# Mutating an antibody against a Nocardia YtkA-like domain

A glutamate sits at the heart of this site on a YtkA-like domain-containing protein from Nocardia, and the starting antibody Fv meets its negative charge with arginine side chains.

Target sequence: MVVSATSARHSVVLTASNLRVGTTTVELDVKDAQGQPAAPDQVRVEPVMAMMGHAIGAVVATPTEAGHFRAEGVALTMTGQWQITVTLVDRGGTDRLSVPVQVGT

Starting design: VH: EVQLQQSGPELVKPGASVKVSCKASGYISPSDAIYWVKQSHGKSLEWIGYIRLLSVVTSYNQKFKGKATLTVDKSSSTAFMHLNSLTSEDSAVYYCARRPYEKNVLFAYWGQGTSVTVSS VL: DIVLTQSPASLAVSLGQRATISCKASQSLLRQTKNFLNWYQQKPGQPPKLLIYAGSNLHSAIPARFSGSGSGTDFTLNIHPVQEEDAATYYCQQSRATPLTFGGGTKLEIK

A model of the two together, with the target as the first chain:
Amino acid sequence: MVVSATSARHSVVLTASNLRVGTTTVELDVKDAQGQPAAPDQVRVEPVMAMMGHAIGAVVATPTEAGHFRAEGVALTMTGQWQITVTLVDRGGTDRLSVPVQVGT
Amino acid sequence: EVQLQQSGPELVKPGASVKVSCKASGYISPSDAIYWVKQSHGKSLEWIGYIRLLSVVTSYNQKFKGKATLTVDKSSSTAFMHLNSLTSEDSAVYYCARRPYEKNVLFAYWGQGTSVTVSS
Amino acid sequence: DIVLTQSPASLAVSLGQRATISCKASQSLLRQTKNFLNWYQQKPGQPPKLLIYAGSNLHSAIPARFSGSGSGTDFTLNIHPVQEEDAATYYCQQSRATPLTFGGGTKLEIK
């Protein structure tokens, strides 16, 4: 599964294999407004169940290489439509992006 | 076990183009990328760029923007590097490389290299 | 761009002795608790081979006589005891920032 979002300051591409109920690993490629790999000080990944509006809790992603981050243990507690909110924190402030995903059986 | 098989050597004239392939075999993780590295004879290594096999996200060394174009054929798990407008300065061995999914290391698996010779 | 400066450019070491290779970065390679520095060995006609990742972690199947140390901007590769098959060129490489960059290399010869 590959999904993306863009803001005025960043673009993110999220990659995960097989979104199912349970925990999953989400890989992130983050670029700045110039299309270069970004180095935010913190990347948080927060699954939110779109229909219920409930947040499960944020996972702080770890950097794996320039512009790439890995969030392990992202919890998806039900099948259905979710929003994954990505929060990027750097010296310029906080940026938030959301991507819709479908969690299957 | 992961292996990278590169296409054979190329002898080309100045101004021509070349397309080098790198076929990945074995398990393909969501984060897998093919990195491209240039090594001129007797010199150090230069990173050209990478392309992710699943997402096709690319990143280029600014020095190689306009010179190199990275693409992927997902059905064959094959990455390609296209070099245009070749000059003698482009004569080098070009490597593709990959990192293991389960570890945060780069360039753990390398292709055998593709020699590109630009001769007048 | 992060410049990696290796020293010495070449060295000759007697069989069984210690080889010490330095890599200095123009900017810190430490992010959070991880150093984004790798070490490679390259023999003529062969691709590079990963030895050490994240500053000090020994890659699988690499002999324990190879070790990496250092943090931030100063890193060291040690080979002890040096064996004949260790004659090669050694490169450091950083993945902290793009462009990814390599050191200029250190050629090790066995006396």

Every structure and binding outcome here is computed, and nothing has been measured. Numbering runs sequentially along each chain. Antibody residues are marked VH or VL, and unmarked residues, such as that glutamate, Glu65, belong to the target. Each candidate is built on the best design so far and compared with it, and a mutation is carried forward only where stated.

1. VH Arg52 forms salt bridges with Asp29 and Glu65 and rests against His68. Does histidine in place of VH Arg52 improve binding? Result: No, predicted binding is neither better nor worse. The antibody adopts a different pose, with the histidine hydrogen bonding to Thr62. The new arrangement may offset the lost salt bridges.

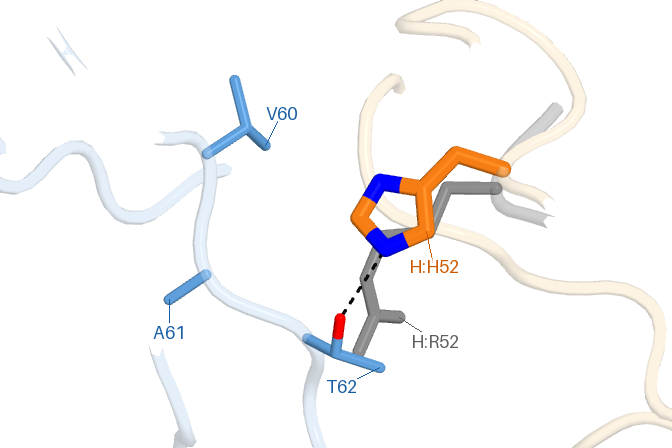
Histidine (orange) in place of VH Arg52 (gray), with target Val60, Ala61 and Thr62 (blue) and the old binder overlaid on the new pose. In every panel, a dashed line is a polar contact in that particular model; the text counts only contacts that most of the models share.

2. VL Leu100 makes no lasting contact with the target. Does tyrosine in its place loosen the antibody's hold? Result: No, the predicted hold becomes much firmer, and the mutation is carried forward. The tyrosine lies against Glu65 and Ala66, hydrogen bonding to the former and to the backbone of the latter. VH Tyr35 also settles against Glu65, while VL Ser95 loses its backbone bond to Ala66. Tyrosine's longer reach and hydroxyl probably satisfy polar groups that leucine cannot.

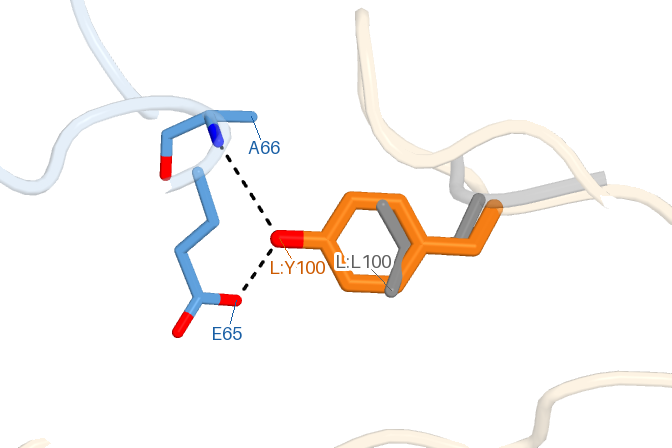
Tyrosine in place of VL Leu100, with target Glu65 and Ala66.

3. VH Tyr101 leans on Arg70. Is binding gained or reduced with serine in its place? Result: Neither, it is predicted to stay about the same. The serine hydrogen bonds to Arg70 through its backbone, which suggests that the aromatic ring is dispensable.

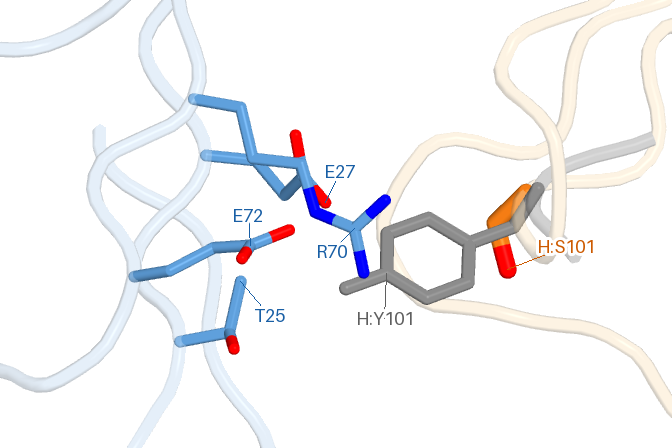
Serine in place of VH Tyr101, with target Thr25, Glu27, Arg70 and Glu72.

4. VH Ser55 touches Val2. How does binding shift, if at all, with tyrosine in its place? Result: It shifts downward in the prediction. The tyrosine reaches Val2, Val13 and Thr15 and hydrogen bonds to Asp29. However, VH Arg52 stops packing against Asp29, and VH Asn104 loses its bond to Arg70. The bulky ring seems to make its contacts at the expense of others.

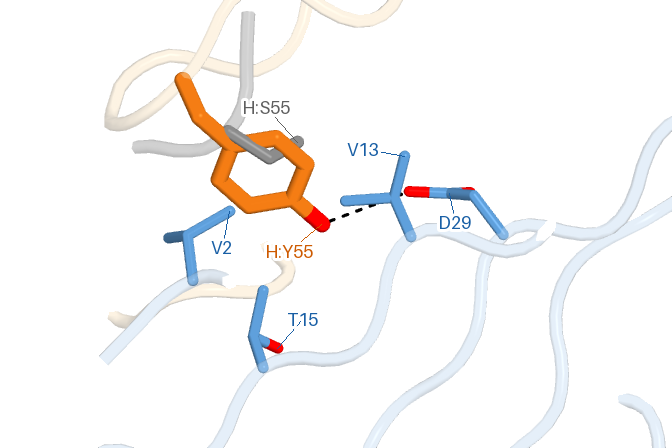
Tyrosine in place of VH Ser55, with target Val2, Val13, Thr15 and Asp29.

5. VL Thr98 sits against Pro37. What is the impact of tyrosine in its place? Result: Strongly negative, according to the prediction. The tyrosine still meets Pro37, but VL Arg31 leaves Phe69, VL Gln32 leaves Pro63, and VH Asn104 loses its bond to Arg70. The larger side chain may push the neighboring loop off the target.

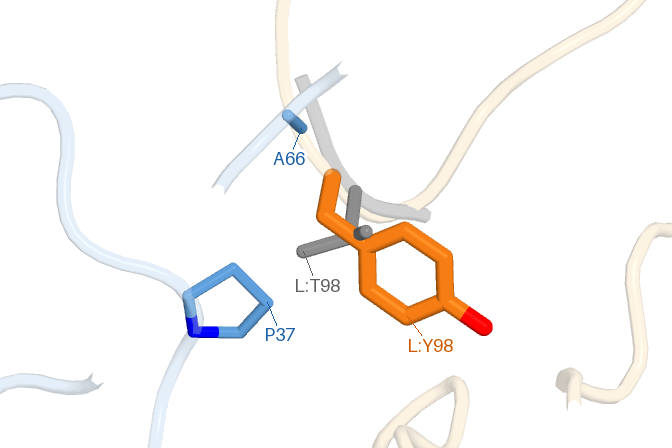
Tyrosine in place of VL Thr98, with target Pro37 and Ala66.

6. VH Tyr50 only grazes Asp29, Glu65 and Ala66. Does binding survive histidine in its place? Result: Yes, it is predicted to remain intact. The histidine brushes Glu65, and VH Pro30 picks up contact with Ala16. Exchanging one lightly engaged ring for another apparently costs little.

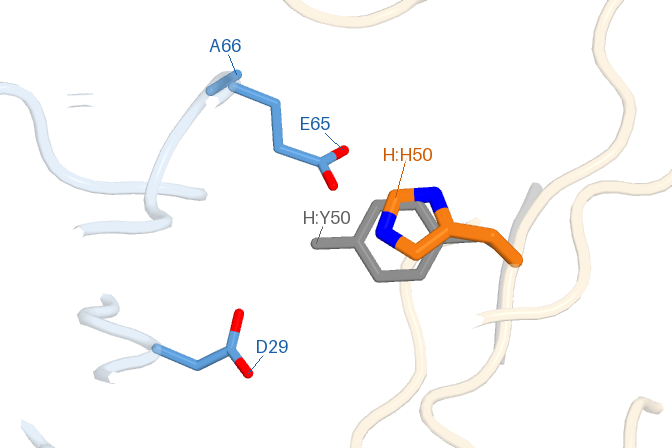
Histidine in place of VH Tyr50, with target Asp29, Glu65 and Ala66.

7. With VL Tyr100 now present, VH Arg52 still bridges Asp29 and Glu65 and touches His68. Is histidine in place of VH Arg52 an improvement in this setting? Result: No, it is a large predicted regression. The pose changes again, putting the histidine against Val60 and Thr62, with a hydrogen bond to the latter. The same mutation is neutral in the starting design, so leaving the original pose probably costs more once VL Tyr100 has improved it.

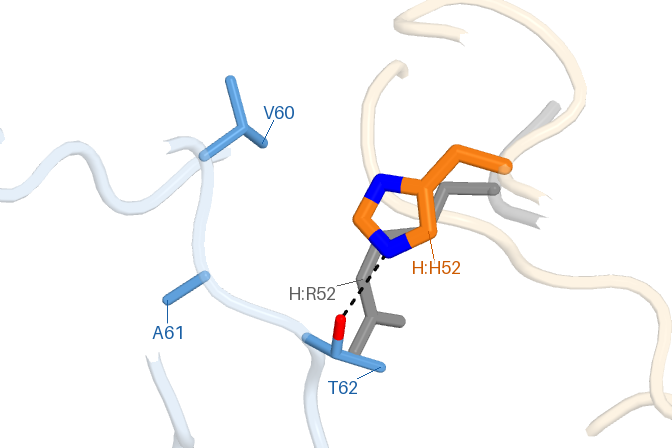
Histidine in place of VH Arg52, with target Val60, Ala61 and Thr62 and the old binder overlaid on the new pose.

8. VL Arg31 lies along Ala39, Pro63 and Phe69 and hydrogen bonds to the backbone of Pro40. Does glutamate in its place weaken the hold? Result: No, the modelled hold is essentially unaffected. The glutamate keeps only the Pro63 contact, while VH Pro30 gains Ala16. The arginine's other contacts appear to matter less than they look.

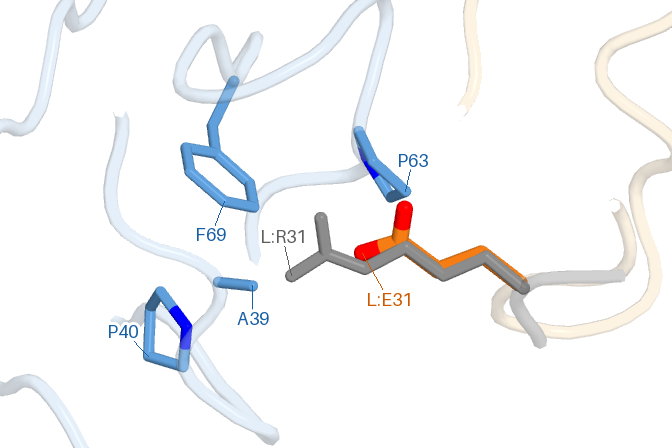
Glutamate in place of VL Arg31, with target Ala39, Pro40, Pro63 and Phe69.

9. VH Arg99 forms a salt bridge with Glu65 and a hydrogen bond with Thr64, but sits near the like charge of Arg70. Is binding gained or reduced with glutamate in place of VH Arg99? Result: Predicted binding is reduced. The glutamate finds no stable partner, not even Arg70. Pairing with Glu65 is probably worth more than relieving the repulsion.

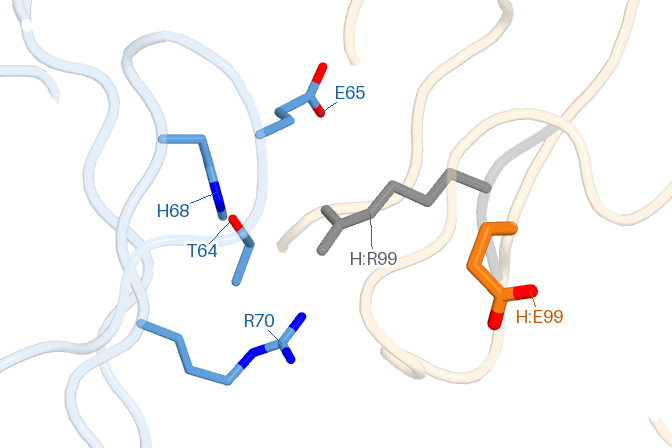
Glutamate in place of VH Arg99, with target Thr64, Glu65, His68 and Arg70.

10. VL Lys34 just skims Pro63. How does binding shift with methionine in its place? Result: It doesn't shift appreciably in the prediction. The methionine makes no consistent target contact, and the lysine seems to offer little to lose at this stage.

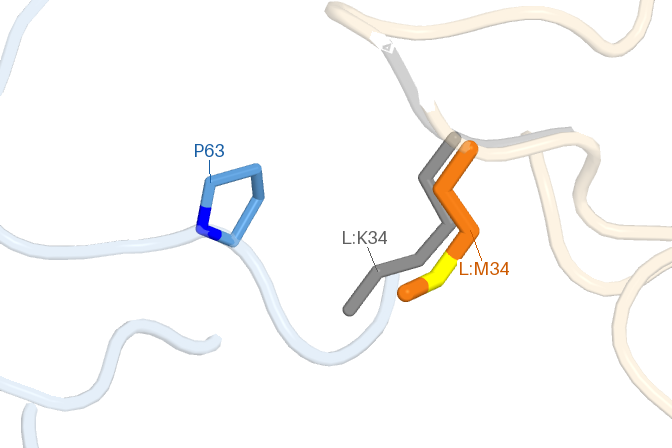
Methionine in place of VL Lys34, with target Pro63.

11. VH Phe107 has no persistent contact with the target. What is the impact of methionine in its place? Result: Positive, as computed, and the mutation is carried forward. The methionine also stays clear of the target. Elsewhere, VH Arg99 gains a hydrogen bond to His68, VH Lys103 a salt bridge to Glu72 and VH Pro30 contact with Ala16, while VH Asn104 releases Arg70. The effect looks indirect, with a more flexible side chain perhaps letting the third VH binding loop resettle.

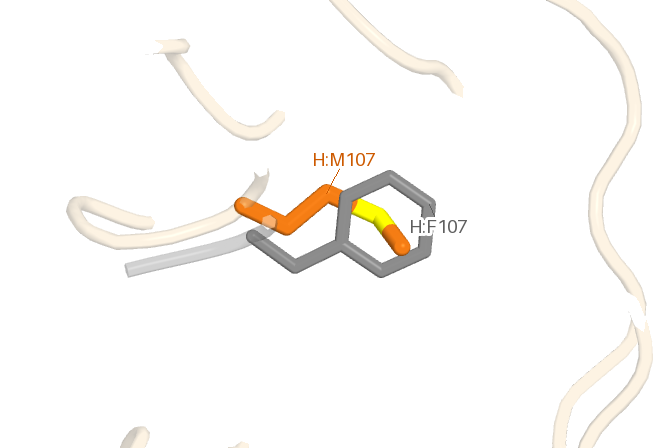
Methionine in place of VH Phe107, with no target residue near enough to draw.

12. VH Ser31 touches Glu27 and hydrogen bonds to Arg70. Does binding survive alanine in its place? Result: Yes, modelled binding is intact. The alanine keeps the Glu27 contact without the hydrogen bond. VH Tyr101 also stops packing against Arg70, and VH Lys103 loses its salt bridge to Glu72, so these interactions probably contribute little.

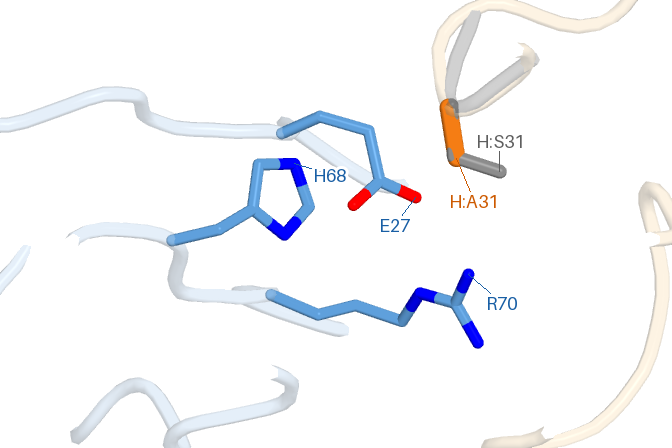
Alanine in place of VH Ser31, with target Glu27, His68 and Arg70.

13. VH Leu106 presses against Glu65. Does serine in its place improve binding? Result: No, it is a predicted regression. The serine scarcely reaches Glu65. Also lost are the VH Arg99 bond to His68, the VH Tyr101 packing against Arg70 and a bond from VL Lys34 to the Pro63 backbone. Leucine's nonpolar bulk likely shelters Glu65 and braces the surrounding loops.

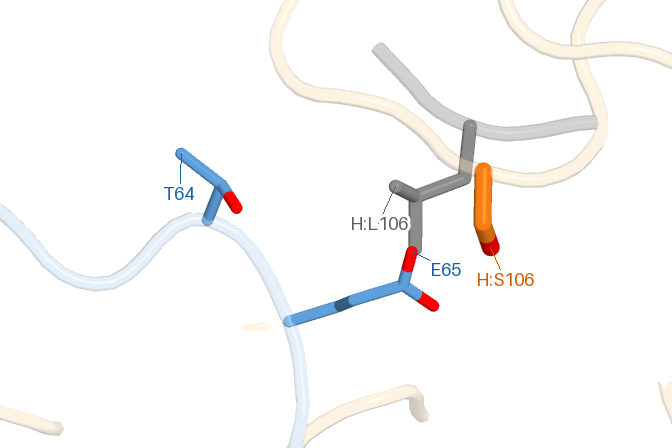
Serine in place of VH Leu106, with target Thr64 and Glu65.

14. VL Arg96 makes only glancing contact with Ala66. Does phenylalanine in its place reduce the hold? Result: No, the predicted hold is about the same. The ring is just as marginal against Ala66, which may be why the exchange matters little. VL Arg31 lets go of Ala39 and Pro40, and VH Tyr101 stops leaning on Arg70, without evident cost.

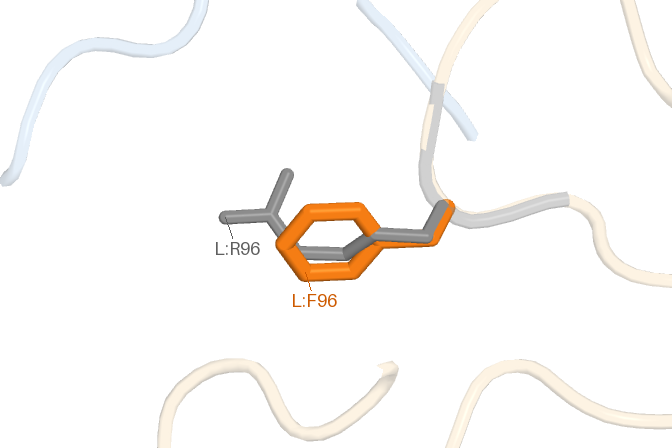
Phenylalanine in place of VL Arg96, with no target residue near enough to draw.

15. VH Ser55 still rests on Val2. Is binding gained or reduced with lysine in its place? Result: Sharply reduced, in the prediction. The lysine has no stable target contact, VH Pro30 loses Ala16, and VH Ser31 loses Glu27 and Arg70. Since tyrosine also fares poorly here, size is a likelier common cause than charge.

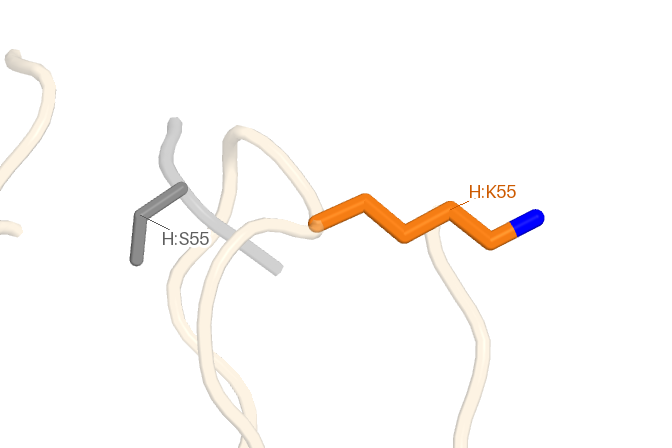
Lysine in place of VH Ser55, with the old binder overlaid on the new pose and no target residue near enough to draw.

16. VH Lys103 hydrogen bonds to Thr62 and forms a salt bridge with Glu72. How does binding shift with aspartate in its place? Result: Computed binding doesn't shift noticeably. The aspartate merely brushes Thr64 and Arg70. Tolerance of a reversed charge suggests that this salt bridge adds little, as is common where water competes for the charges.

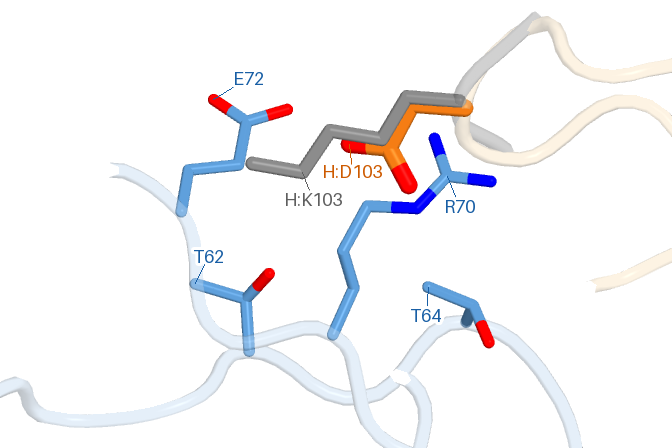
Aspartate in place of VH Lys103, with target Thr62, Thr64, Arg70 and Glu72.

The best design overall has tyrosine in place of VL Leu100 and methionine in place of VH Phe107. It is predicted to bind far better than the starting design, and its interface is modelled with confidence.

Final design: VH: EVQLQQSGPELVKPGASVKVSCKASGYISPSDAIYWVKQSHGKSLEWIGYIRLLSVVTSYNQKFKGKATLTVDKSSSTAFMHLNSLTSEDSAVYYCARRPYEKNVLMAYWGQGTSVTVSS VL: DIVLTQSPASLAVSLGQRATISCKASQSLLRQTKNFLNWYQQKPGQPPKLLIYAGSNLHSAIPARFSGSGSGTDFTLNIHPVQEEDAATYYCQQSRATPYTFGGGTKLEIK

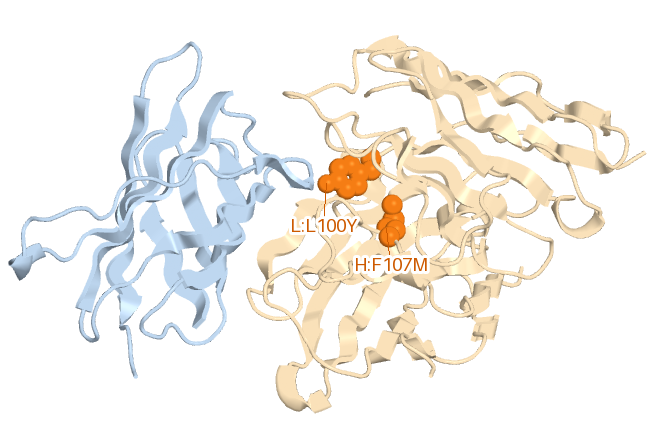
The final complex, with the target pale blue, the antibody pale orange and the mutated side chains as orange spheres.

What does this target want from a binder? The predictions favor surrounding Glu65 with complementary chemistry: positive charge from VH Arg52 and VH Arg99, hydrogen-bonding rings at VH Tyr35 and VL Tyr100, and nonpolar bulk from VH Leu106. Of these, only VH Tyr35 is untested by mutation. Behind the interface, they prefer methionine to phenylalanine at VH position 107.

The predictions also favor keeping VH Ser55 and VL Thr98 small, beside Val2 and Pro37 respectively. They tolerate the individual replacements tried at VH positions 31, 50, 101 and 103 and VL positions 31, 34 and 96, even where contacts disappear. The changes they argue against are removing the arginines that pair with Glu65, shrinking VH Leu106, and adding bulk at VH position 55 or VL position 98, even when the larger side chain touches more of the target.